# Fitting a nanobody to a cytochrome c domain

How does a binder grip a surface that mixes small alanines, bulky hydrophobic groups, charged arginines and exposed backbone? That is the problem posed by this patch of helices and loops on a cytochrome c domain-containing protein from Acidimicrobiales. All structures and binding outcomes here are computed predictions, untested by experiment.

Target: MRRRTRSSTALLAVVFAIAGCTDDAPSLSARAEEGKALAQARGCAACHAGVGSDAAIGPSWRGLWGTTVTLDDGSQVVADEAYVRASARTPDAQRRPGDWVRMPTFSPDQLSDTELDLIIAYLRELGDQ

Starting nanobody: QVQLQESGGGLVQPGGSLRLSCTASESLSNINIVGWYRQISGKERELVARILIMYDHTDYSDSVKGRFTITRDNTKNTVYLQMNSLKRGDTAVYYCNAIVLRRGELYQIWGQGTQVTVSS

Backbone model:
Amino acid sequence: MRRRTRSSTALLAVVFAIAGCTDDAPSLSARAEEGKALAQARGCAACHAGVGSDAAIGPSWRGLWGTTVTLDDGSQVVADEAYVRASARTPDAQRRPGDWVRMPTFSPDQLSDTELDLIIAYLRELGDQ
Amino acid sequence: QVQLQESGGGLVQPGGSLRLSCTASESLSNINIVGWYRQISGKERELVARILIMYDHTDYSDSVKGRFTITRDNTKNTVYLQMNSLKRGDTAVYYCNAIVLRRGELYQIWGQGTQVTVSS
């Protein structure tokens, strides 16, 4: 009498999927890192938080990109590339209510369009944080 | 840390002029912004004029624009406020302010203030 009894105990393998929690904000691109360093070297952090200081003289750059900004005439604009560029070139055209400190006008000789493009890259990617 | 010393305040008649001086303990090239503020009795301190040192860029409050001029002399580490066509409403304590950013740290420095009195 040959009895083969193999009890196959089905091992329910509970696979713990270790979901790696990436708790990091997206890292800045090389272009945005260059824009951050340039903004610091050009003194933007003396007035603006979110570029290496907590200055509160001008608006914070933290969370600025893509928001709706109300101007002193009651109109609304999106804080996009055109807004940032106009803030550097024609700041008096885009004043916010209650701003007592005027942002300086930066000529292209003081802050070139290429340099401003780098700063804008930083502002955009800071908004993704 | 940068220190600021104001001078040049005093008593002046309406329509008169004064020059305020703000002397820094360091080269002005080490300072990002120098500003003049004033405090009118019973009011909050308000901006009068400022200069961005790196850019030699000046701004004025609307109440003083065309009457006041901010200038600097790097050889004396001094910022001036020329105040012309003074009005009784310009009576205040005037303060020099410096904004210095070093290695990501913001420093704001105030002078002791100098009294300007516009009275007949």

Numbering runs sequentially along each chain, not by an antibody scheme. Every swap is in the binder, and each mutant is compared with the template, the best design so far.

## R50Y and I99V

Q: Binder R50 in CDR2 touches target V101 and hydrogen-bonds to target R102's backbone. In CDR3, I99 rests on target A46 and I57. How do these swaps shift predicted binding?

A: Upward, and this mutant becomes the template. Y50 keeps both interactions and adds target W100, while V99 only grazes its partners. Aromatic packing may help, but the swaps are not separated here.

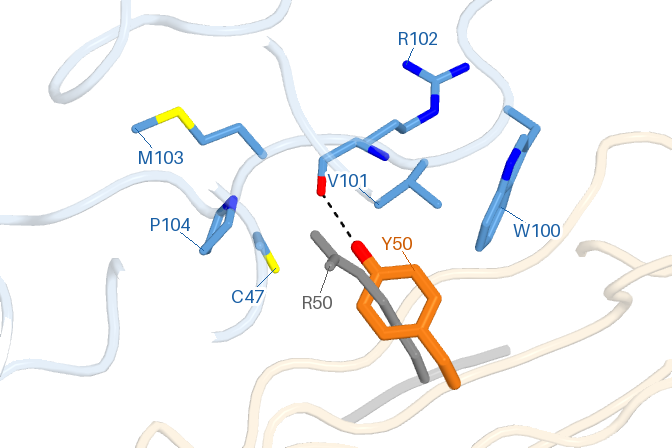
R50Y, with the old side chain gray, the new one orange, and target residues, including W100, V101 and R102, blue. Throughout, dashed lines are the polar contacts of just the one model drawn; some don't hold up in repeat predictions, and the text doesn't count them.

## I33A and Y55F

Q: In CDR1, I33 brushes target A46, C47 and I57. In CDR2, Y55 touches target R42 and F106 and hydrogen-bonds to R42's backbone. True or false: these swaps weaken predicted binding.

A: True. The pose shifts, with A33 just grazing target A46. F55 still packs but lacks the hydrogen-bonding hydroxyl, one plausible cause.

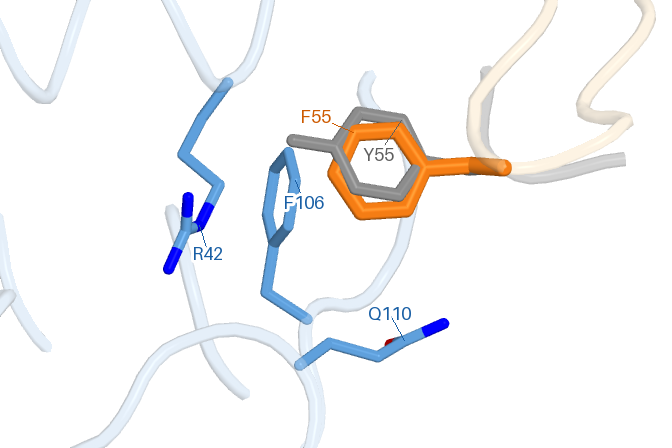
Y55F beside target R42, F106 and Q110.

## Y55D and D59L

Q: Binder Y55 holds target R42 and F106, while D59 in CDR2 forms a salt bridge with target R102. Is this mutant predicted to bind worse than the template?

A: Yes, far worse, and it has no reliable pose. Losing either the ring or the salt bridge could contribute.

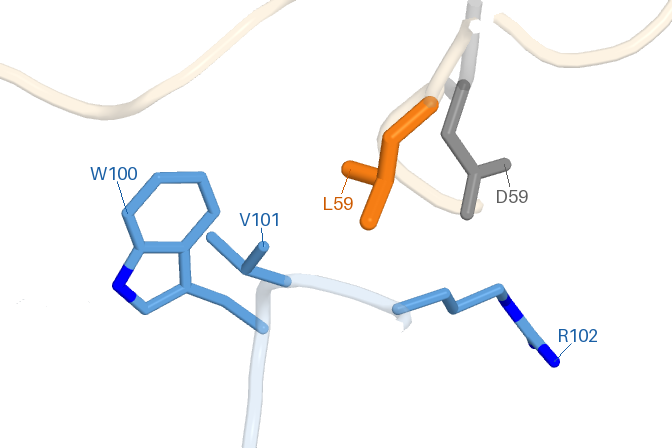
D59L overlaid on the template's pose, near target W100, V101 and R102.

## M54A

Q: In CDR2, M54 lies against target R42. Does alanine push predicted affinity up or down?

A: Down. The binder's placement becomes uncertain; a methyl group is probably too short to replace methionine's packing.

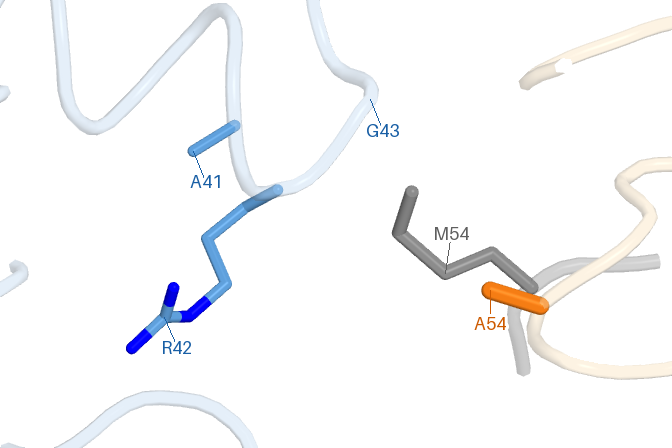
M54A beside target A41, R42 and G43.

## Y107R

Q: In CDR3, Y107 makes no lasting target contact. In what direction, if any, does arginine move predicted binding?

A: It stays about level, and the template is kept. Binder D59 gains contact with target W100, but R107 finds no steady partner, which may explain the tolerance.

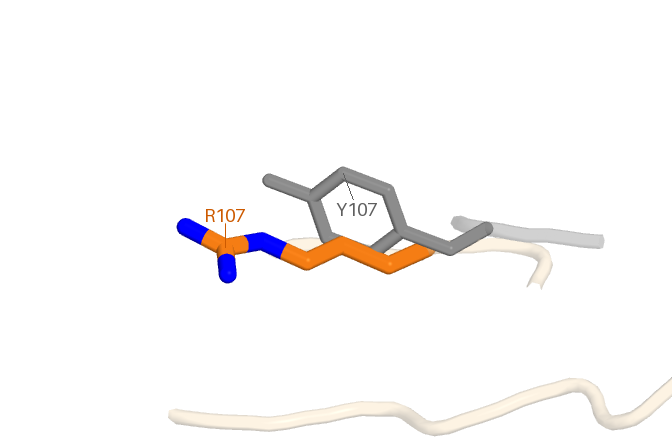
Y107R, with no target residue near enough to draw.

## Y55N

Q: Binder Y55 sits against target R42 and F106. Does asparagine leave the modelled complex more firmly bound?

A: No, far less firmly, without a dependable pose. Asparagine can hydrogen-bond, but likely lacks the necessary reach and packing surface.

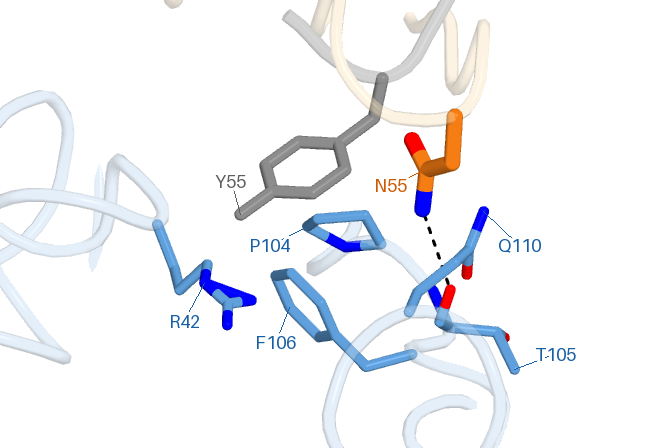
Y55N among target residues including R42, F106 and Q110.

## D59N

Q: Binder D59 pairs with the charge of target R102. How does its neutral counterpart shift predicted binding?

A: Hardly at all, so D59 stays. N59 touches target W100 and R102 and hydrogen-bonds to W100's backbone, perhaps offsetting the lost salt bridge.

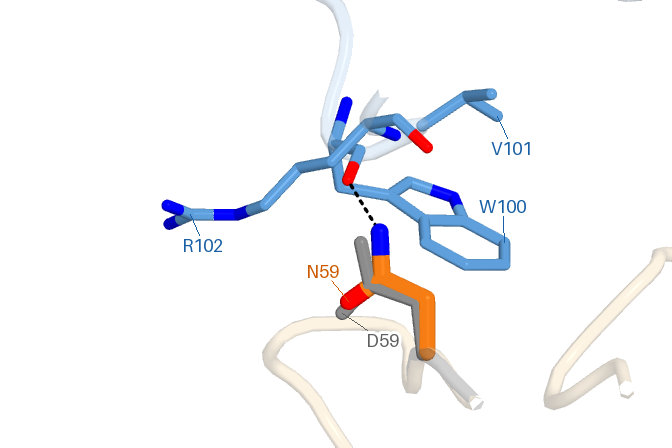
D59N near target W100, V101 and R102, with the template overlaid on the new pose.

## M54I and G104N

Q: Binder M54 meets target R42, and G104 in CDR3 skims target G52 and S53. True or false: these swaps weaken predicted binding.

A: True, and no clear pose emerges. Branched isoleucine may fit poorly, or asparagine may crowd the target loop.

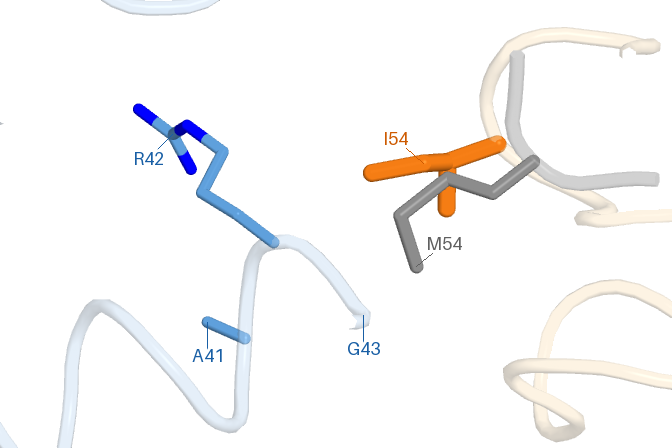
M54I beside target A41, R42 and G43.

## N32K and Y55H

Q: In CDR1, N32 touches target A46, while binder Y55 engages target R42 and F106. Is this mutant expected to bind worse?

A: Yes, far worse, with no trustworthy placement. Histidine may be a poor substitute for tyrosine, though lysine could share the blame.

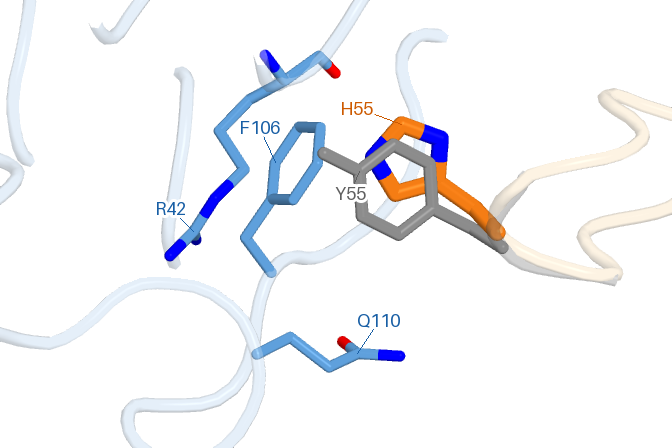
Y55H overlaid on the template's pose, near target R42, F106 and Q110.

## N32V and M54D

Q: Binder N32 and M54 contact target A46 and R42, respectively. Do these swaps push predicted affinity up or down?

A: Down, and the pose is unresolved. A negative charge near target R42 may not replace methionine's packing, but valine's part is unknown.

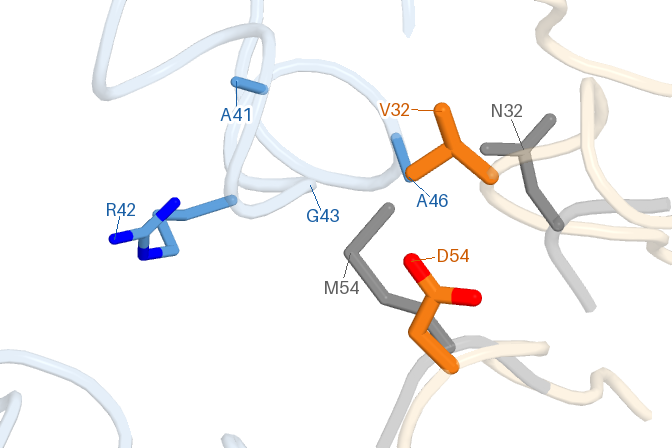
N32V and M54D beside target A41, R42, G43 and A46.

## Y50Q and D59E

Q: Binder Y50 lies along target W100, V101 and the R102 backbone, while binder D59 pairs with that arginine. Which way does predicted binding move?

A: Sharply downward, leaving no credible pose. Glutamate preserves the charge, so the missing ring is the likelier cause.

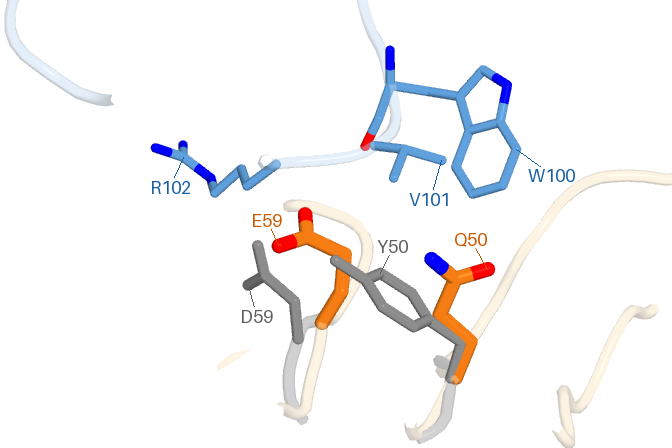
Y50Q and D59E overlaid on the template's pose, near target W100, V101 and R102.

## Y55V and L106V

Q: Binder Y55 contacts target R42 and F106, and L106 in CDR3 touches target A55. Do two valines give a firmer predicted grip?

A: No, a much looser one, with the pose in doubt. Both shorter side chains may fail to reach their partners.

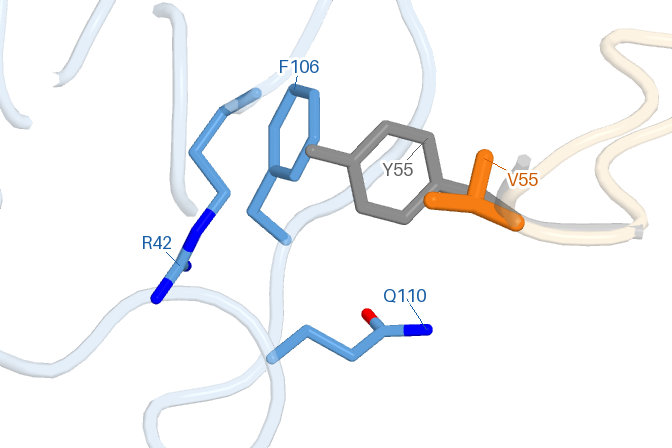
Y55V overlaid on the template's pose, near target R42, F106 and Q110.

## N32Q and Y107R

Q: Binder N32 rests on target A46, while binder Y107 has no steady partner. How does predicted binding shift?

A: Strongly upward, and both swaps enter the template. Q32 hydrogen-bonds to target Q40's backbone, and binder L47, D59 and L106 gain contacts with target I57, W100 and Q40, respectively. R107 remains unengaged and makes little difference alone, so glutamine's longer reach probably drives the gain.

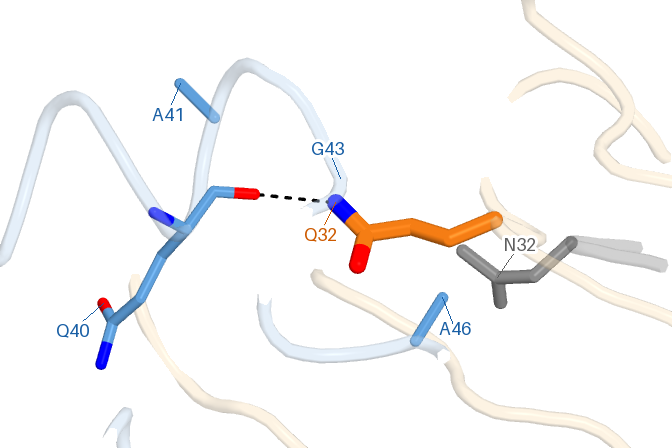
N32Q beside target Q40, A41, G43 and A46.

## Y50R

Q: Binder Y50 covers target W100 and V101 and bonds to target R102's backbone. True or false: restoring arginine weakens predicted binding.

A: True, by a wide margin. R50 keeps the hydrogen bond but loses the packing, and binder Q32 loses its bond to target Q40. The ring appears to steady the wider interface.

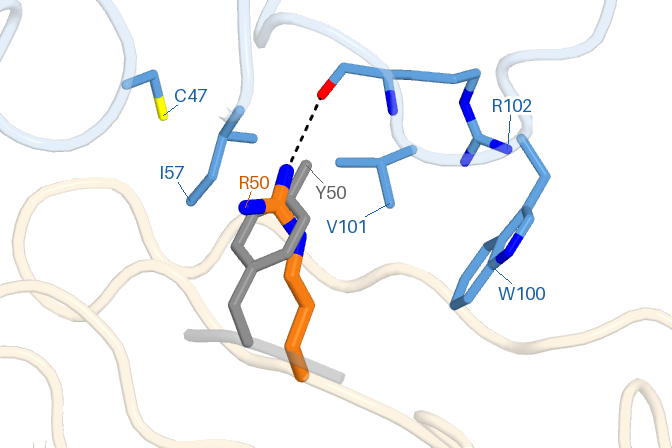
Y50R among target C47, I57, W100, V101 and R102.

## D59E and V99F

Q: Binder D59 now touches target W100 and R102, bonding to the latter's backbone, and binder V99 touches target A46. Is this mutant predicted to bind worse?

A: No, about the same, and the template stands. E59 keeps the packing without the hydrogen bond, while F99 spans target A46, S53 and A55. Gains and losses may cancel.

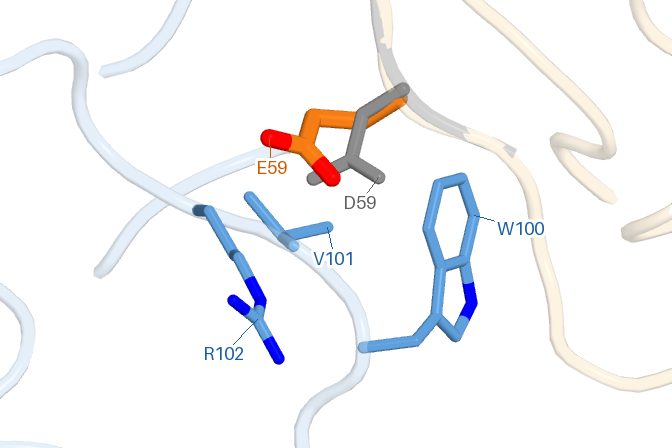
D59E beside target W100, V101 and R102.

## V99G

Q: Binder V99 leans on target A46. Does removing its side chain push predicted affinity up or down?

A: Up, giving a new template. G99 has no steady contact, but binder L106 now meets target A46, and the backbones of binder G104 and L106 hydrogen-bond to target Q40 and G52, respectively. Glycine may free CDR3 to settle differently.

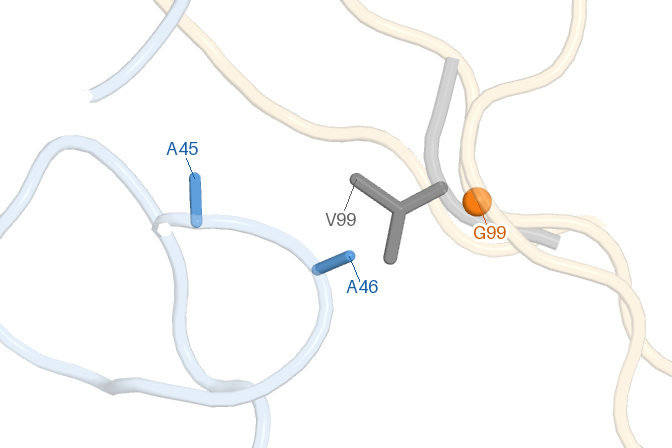
V99G beside target A45 and A46.

## What this target wants

The best design carries N32Q, R50Y, I99G and Y107R. Its modelled interface is confident, and it is predicted to bind far better than the starting nanobody.

Final nanobody: QVQLQESGGGLVQPGGSLRLSCTASESLSNIQIVGWYRQISGKERELVAYILIMYDHTDYSDSVKGRFTITRDNTKNTVYLQMNSLKRGDTAVYYCNAGVLRRGELRQIWGQGTQVTVSS

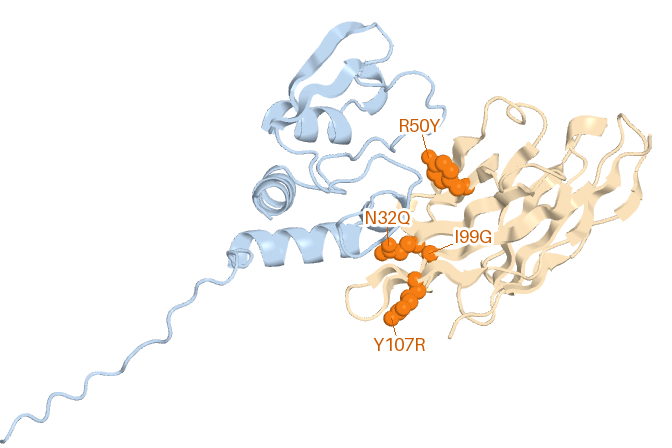
The final complex, with the target pale blue, the binder pale orange and side chains that differ from the start as orange spheres.

The predictions favor two CDR2 tyrosines that combine packing with hydrogen bonds to target backbone: Y50 at target W100, V101 and R102, and Y55 at target R42 and F106. They also favor a flexible methionine at binder position 54, glutamine at 32 to reach target Q40, and glycine at 99, which seems to let CDR3 bond through its backbone. Binder position 59 tolerates similar polar residues, and 107 accepts tyrosine or arginine.

They argue against replacing either CDR2 tyrosine or shortening M54. Added bulk is no guarantee of improvement: at binder position 99, the smallest residue fares best.